Biochemist: The target is a nucleotidyltransferase substrate binding protein from Scopulibacillus.

Target sequence: MERLCERVCLAEQALNAFKEVLKIERPTAIERDAALHRFAFTFDAVFKASRLMLYEVEGLNVFSPKGVVRTCHEVGLFDDNENRNALQMVVDRHLTALAYEEALADEIYGRLKLYFSLLQKWLKGIQAKTTA

Starting minibinder sequence: SSAEAVAILKEAKDAVENGEDVEAALDKANGLPFKEQLKIAAKVPKEFGSDPEIAEKILKVARRRIERHD

Co-folded model of the target and the binder:
């Protein structure tokens, strides 16, 4: 339980940093790449918190990002639309590692505000499951 | 492989030019390892950048295929 609190705290810090970079209206290429980096870090932090919550609270051993998203949907953290968007977010998390070209980076960047909102809600759902 | 990715993208480009089914061209990626399918999707914005509407359509299909990969 203390380890889950630590992971939630780290994920909250990541979300705050991600939110700050998304405030930039017309980002430079460097700022866009920083936003992609913050997305990847935030996704990983929320994913790790979610895996630990599923293990400690639900008794479930789930390892892959796709599996974690599906399981979170099954336990009620996502409605159907959020589940679909979260599965697409997993794809974009994988593609972020390949986003050294401007065109791909711009494509992913265009969805980051949606993903921020989704990650924020996901983390709140993890916290609610931990306290319930 | 990189060569397979290039061939699949060339076939997708040809399908677009001929008004043919782009999904059928991308279906040839189904047997490829997950990382190879990611590489194909990652190249779409560059390969089709001269027509952003077509690039968006092809990327949407490619991302859905990656989502469904097991």
């Amino acid at each position: 339980m203390e380890r889950l609190c630590e992971r939630v705290c780290l994920a909250e810090q990541a979300l705050n940093a991600f939110k700050e970079v998304l405030k930039i209206e017309r980002p430079t290429a460097i700022e866009r790449d920083a936003a992609l980096h913050r997305f990847a870090f935030t996704f990983d932090a929320v994913f790790k918190a979610s895996r630990l919550m599923l293990y400690e609270v639900e008794g479930l051993n789930v390892f892959s990002p796709k599996g974690v998203v599906r399981t979170c949907h099954e336990v009620g953290l996502f409605d159907d639309n959020e589940n679909r968007n979260a599965l697409q977010m997993v794809v974009d998390r994988h593609l972020t590692a390949l986003a050294y070209e401007e065109a791909l980076a711009d494509e992913i960047y265009g969805r980051l505000k949606l993903y921020f909102s989704l990650l924020q809600k996901w983390l709140k759902g993890i916290q609610a499951k931990t306290t319930a | 492989s990189s060569a397979e990715a290039v061939a699949i993208l060339k076939e997708a480009k040809d399908a677009v030019e001929n008004g043919e089914d782009v999904e059928a061209a991308l279906d040839k990626a189904n047997g490829l390892p997950f990382k190879e399918q990611l590489k194909i999707a990652a190249k779409v914005p560059k390969e089709f950048g001269s027509d952003p509407e077509i690039a968006e359509k092809i990327l949407k299909v490619a991302r859905r295929r990656i989502e469904r990969h097991d």

Structural biologist: Every structure and every effect on binding here is a computational judgement of a predicted interface, not a measurement.

Biochemist: What do the binder substitutions F34L and P45F do?

Structural biologist: Computed binding goes down sharply. In helix 3, F34 rests against target H94, and P45 against target A103, L104 and E107. Phenylalanine may be too bulky for proline's place, but the variant cannot be positioned reliably, so its contacts are unknown. The starting design remains the template.

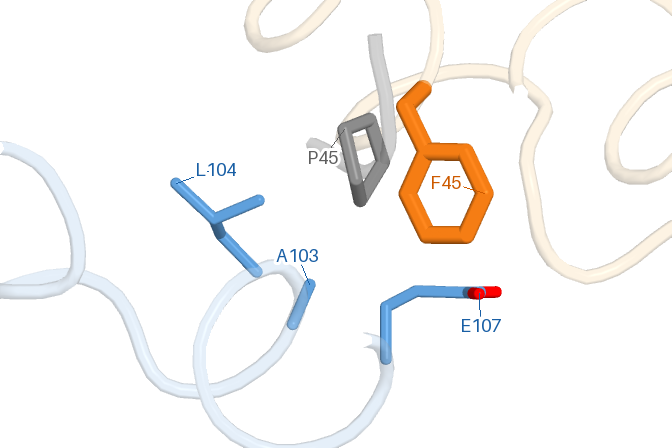
P45F laid onto the template's pose near target A103, L104 and E107, with the old side chain gray, the new one orange and target residues blue. Here and below, any dashes link polar atoms that lie close in one sampled model; a bond that most other predictions lack is treated as absent in the text.

Biochemist: How about L38M with I66L?

Structural biologist: Predicted affinity decreases greatly. Binder L38 in helix 3 meets target H94 and L95, while I66 in helix 4 meets target V91. Both replacements are hydrophobic, yet no dependable binding mode emerges, suggesting that shape matters at one or both sites.

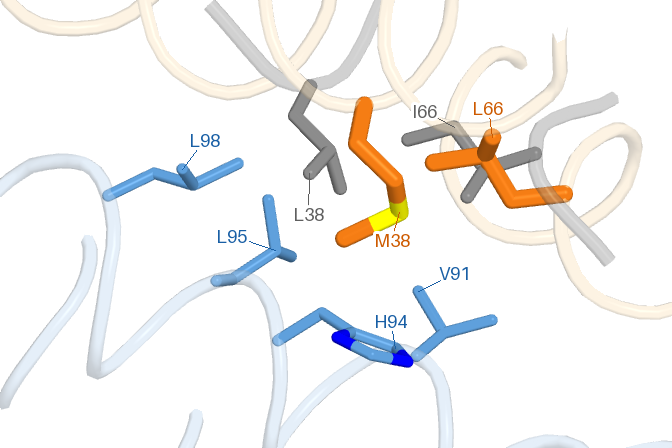
L38M and I66L with target V91, H94, L95 and L98.

Biochemist: And F34I with R63W?

Structural biologist: That pair is predicted to be very damaging. R63 in helix 4 hydrogen-bonds to target Q88 and Y115, lies against V91 and forms a salt bridge with D92. Tryptophan would give up much of that polar network, and isoleucine removes the ring beside target H94. With the variant's placement uncertain, either could be responsible.

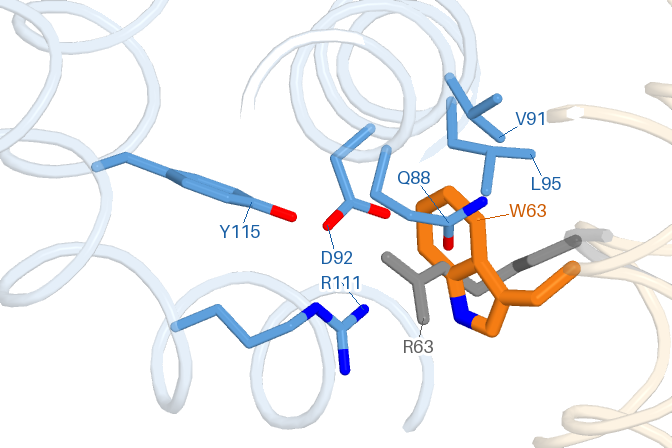
R63W laid onto the template's pose, with target Q88, V91, D92, L95, R111 and Y115.

Biochemist: What happens with R63E and E67K?

Structural biologist: Computed binding goes down steeply, leaving no trustworthy pose. E67 in helix 4 touches target L87, hydrogen-bonds to Q88 and makes a backbone hydrogen bond with K66. Both substitutions reverse a charge, and E63 might repel target D92.

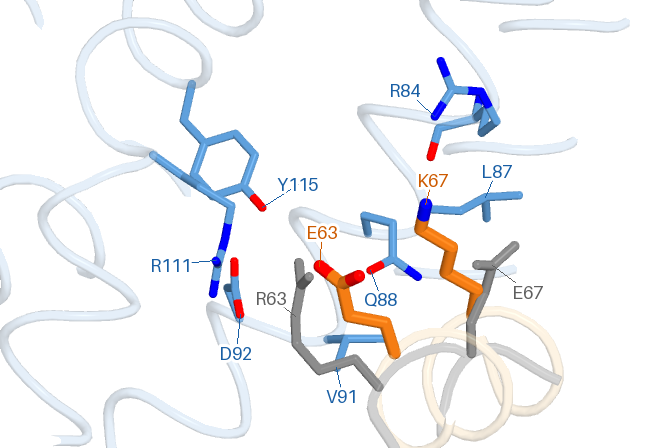
R63E and E67K laid onto the template's pose, near target L87, Q88, D92 and R111.

Biochemist: What about F34K and L59K?

Structural biologist: They are predicted to diminish binding severely. Binder L59 in helix 4 leans on target E107, as F34 does on target H94. Lysine could in principle pair with E107, but the complex is too uncertain to show that. Losing hydrophobic packing may be the cost.

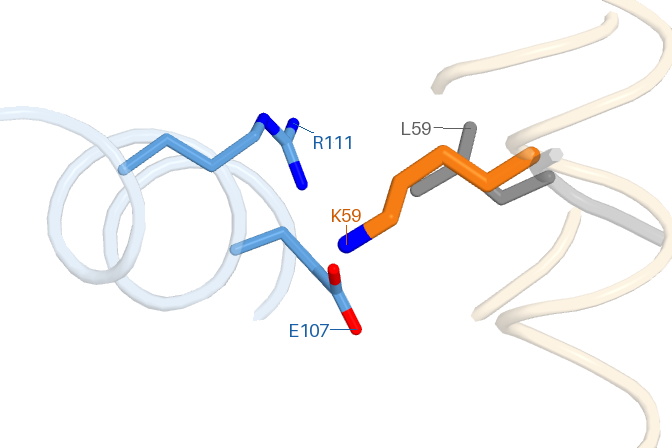
L59K laid onto the template's pose, beside target E107 and R111.

Biochemist: How does F34I fare with D70G?

Structural biologist: Predicted affinity decreases markedly, and the binder has no clear placement. Glycine cannot keep the salt bridge from the binder's terminal D70 to target K66. However, the ring against target H94 goes too, so neither loss is isolated.

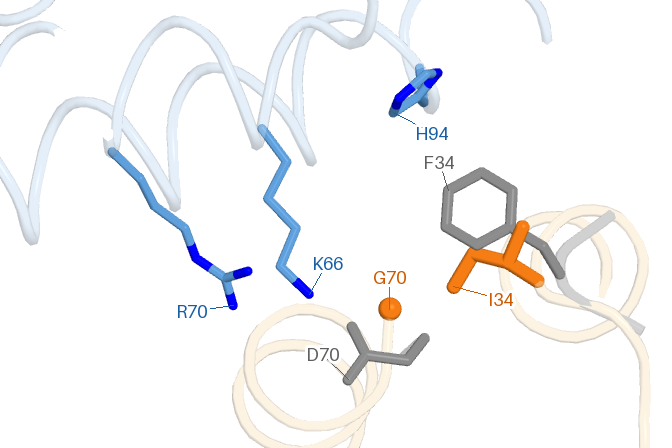
D70G and F34I laid onto the template's pose, with target K66, R70 and H94.

Biochemist: And K39T plus E67D?

Structural biologist: This variant is predicted to be highly damaging. K39 in helix 3 only grazes target L98. Aspartate keeps the charge of E67 but might fall short of target L87 and Q88, though there is no reliable structure to confirm it.

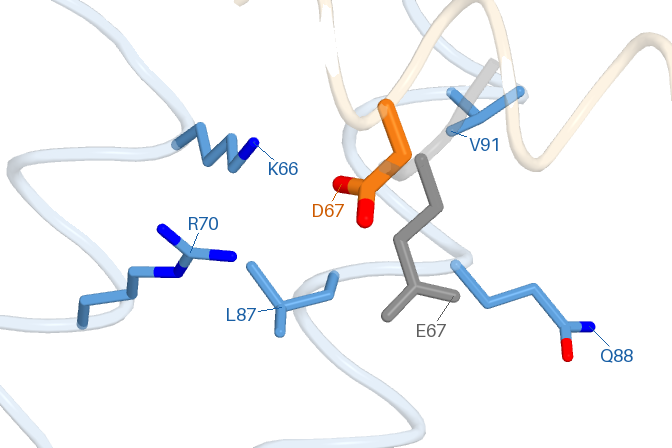
E67D with target K66, R70, L87, Q88 and V91.

Biochemist: What do F34Y and R63Y give?

Structural biologist: Computed binding goes down a long way. One substitution adds a hydroxyl to the ring beside target H94, and the other removes the charge paired with target D92. The new contacts are unresolved, and the two effects cannot be separated here.

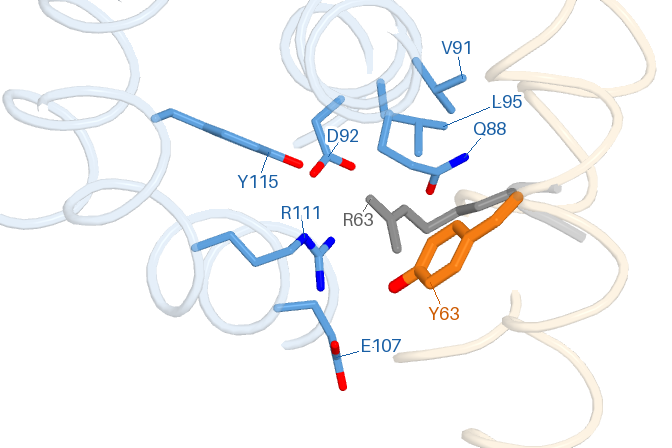
R63Y laid onto the template's pose, near target Q88, V91, D92, L95 and R111.

Biochemist: What about E11D with K43A?

Structural biologist: Predicted affinity increases, and this variant becomes the template. Neither binder position 11 in helix 1 nor 43 in helix 3 touches the target consistently, before or after, so the contacts don't explain the gain.

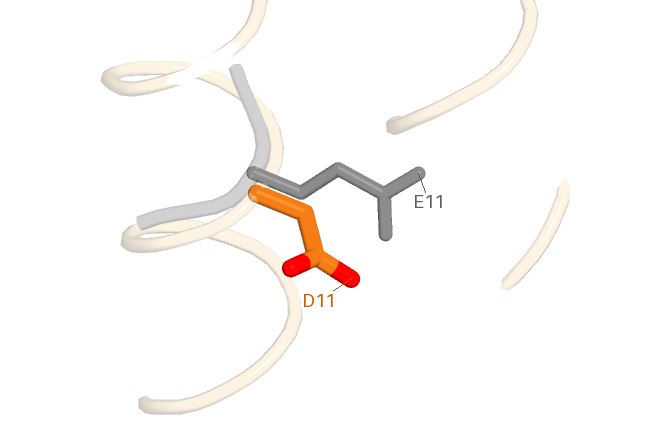
E11D, with no target residue close enough to be drawn.

Biochemist: And V6K with A55K?

Structural biologist: Together they are predicted to boost binding greatly, and both enter the template. A55 in helix 4 has no lasting target contact, whereas K55 forms a salt bridge with target E107. Binder P45 also regains its packing against E107, although binder E56 now sits near that like charge. The salt bridge is a plausible cause, but V6K in helix 1 could contribute despite making no steady contact.

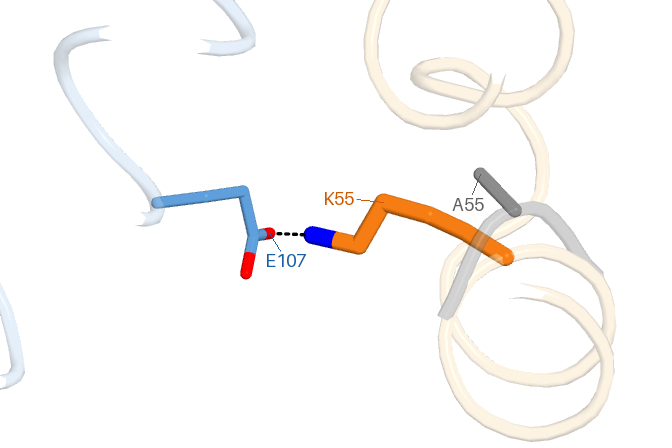
A55K with target E107.

Biochemist: How do R65M and E67I do?

Structural biologist: On this template, computed binding goes down sharply. R65 in helix 4 has no regular target partner, while E67 contacts target K66, L87 and V91 and hydrogen-bonds to Q88. Isoleucine cannot make that side-chain bond, which may matter in this setting, but the variant's pose is unreliable.

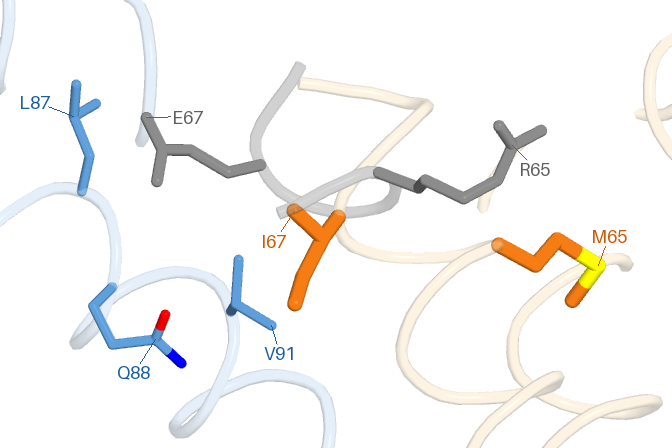
E67I and R65M with target L87, Q88 and V91.

Biochemist: What about D27S with R63Y?

Structural biologist: The pair is predicted to be advantageous and is carried forward. Y63 lies against target Q88, V91, D92, L95 and R111, hydrogen-bonding to D92 and R111. It gives up arginine's salt bridge but also removes a positive charge near R111, which may be a good trade. Binder E67 loses touch with target V91, and position 27 in helix 2 has no steady contact either way. The earlier loss with R63Y might therefore reflect F34Y or the older template.

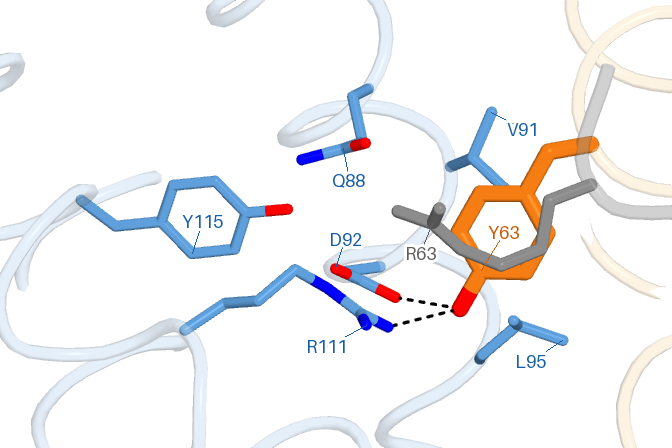
R63Y with target Q88, V91, D92, L95, R111 and Y115.

Biochemist: And A41Q with E67S?

Structural biologist: Predicted affinity decreases steeply, with no convincing placement. A41 in helix 3 just brushes target L95, so glutamine might crowd that spot. E67 now keeps only its backbone bond with target K66 and its packing against L87, which serine may be too short to reach.

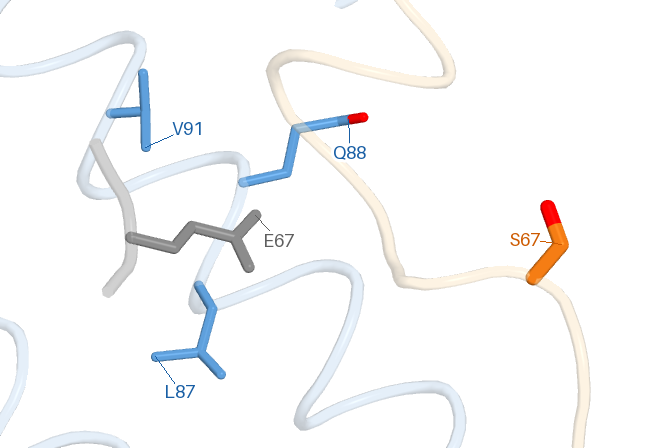
E67S laid onto the template's pose, with target L87, Q88 and V91.

Biochemist: What do P45S and E67N do?

Structural biologist: They are predicted to diminish binding greatly. Serine lacks the proline ring that sits against target A103, L104 and E107, and asparagine offers less reach toward target L87. Lost packing is only an inference, since the new arrangement is uncertain.

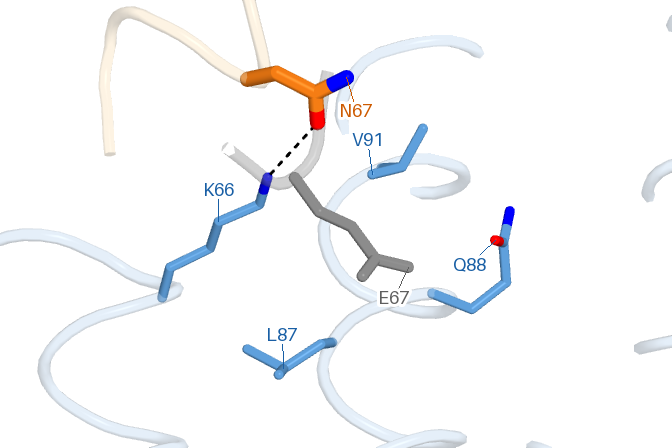
E67N with target K66, L87, Q88 and V91.

Biochemist: How about K39R and A42S?

Structural biologist: Computed binding goes down, though less drastically. R39 skims target L98 just as lysine does. A42 in helix 3 sits against L98, whereas S42 only grazes target L95, L98 and L104. A hydroxyl may be poorly suited to that leucine patch.

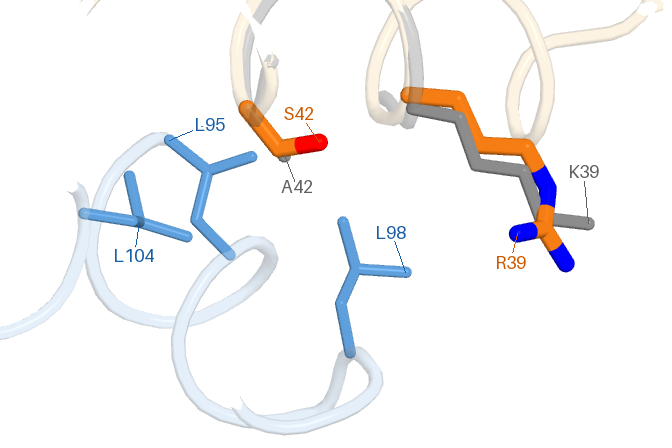
A42S and K39R with target L95, L98 and L104.

Biochemist: What do R65M and E67I do on the current template?

Structural biologist: Here predicted affinity increases, and both are kept. I67 nestles against target L87 and V91, with backbone hydrogen bonds to K66 and R70. M65 makes no steady contact, and binder A42 loses its packing against target L98. The same pair is predicted to be very damaging before D27S and R63Y, when E67 still hydrogen-bonds to target Q88 and touches V91. With those contacts already gone, isoleucine may have less to lose and more to add.

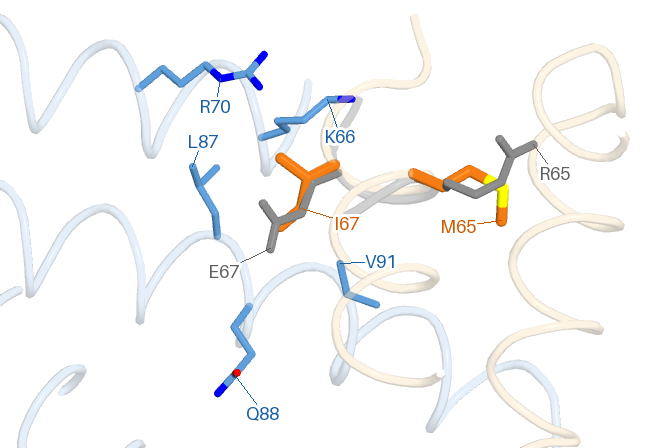
E67I and R65M with target K66, R70, L87, Q88 and V91.

Biochemist: And L38W with L59G?

Structural biologist: That variant is predicted to be severely damaging, and its position on the target is unclear. Tryptophan may not fit where L38 meets target H94 and L95. Glycine removes the side chain against target E107 and could also loosen helix 4.

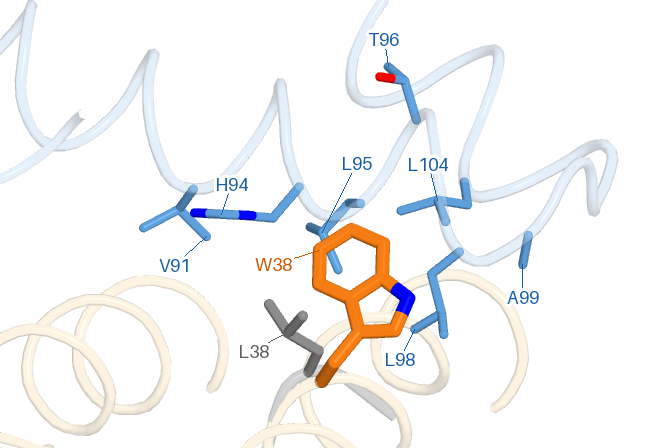
L38W laid onto the template's pose, near target V91, H94, L95 and L98.

Biochemist: Which design comes out best overall?

Structural biologist: The one carrying V6K, E11D, D27S, K43A, A55K, R63Y, R65M and E67I. Its computed binding is far above that of the starting design, and its interface is modelled with confidence.

Its sequence: SSAEAKAILKDAKDAVENGEDVEAALSKANGLPFKEQLKIAAAVPKEFGSDPEIKEKILKVAYRMIIRHD

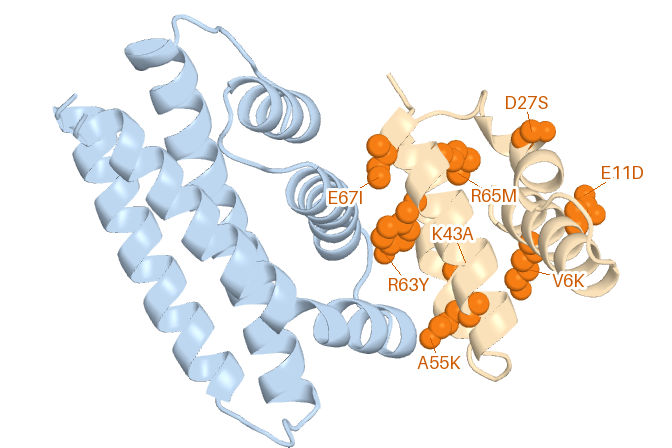
The whole final complex, with the target pale blue, the binder pale orange and side chains that differ from the start as orange spheres.

Biochemist: So what does this target want from a binder?

Structural biologist: The predictions favor closely fitted nonpolar side chains on binder helices 3 and 4. In helix 3, that means F34 against target H94, L38 against H94 and L95, and a compact P45 against A103, L104 and E107. In helix 4, it means L59 against target E107 and I66 against V91.

Around that core, they favor lysine at binder position 55 to pair with target E107, aspartate at 70 to pair with target K66, and K46 alongside target E101. With K55 present, tyrosine at 63 appears to suit a mixed surface, covering target V91 and L95 while hydrogen-bonding to D92 and R111. Isoleucine at 67 fits target L87 and V91, but is favored only on the template containing S27 and Y63.

The predictions disfavor variants that replace binder F34, L38, P45 or L59, put polar side chains at 41 or 42, shorten 67 to a small polar residue, or reverse the charges at 63 and 67. These substitutions all come in pairs, so each single-position preference is an inference that may shift with the template.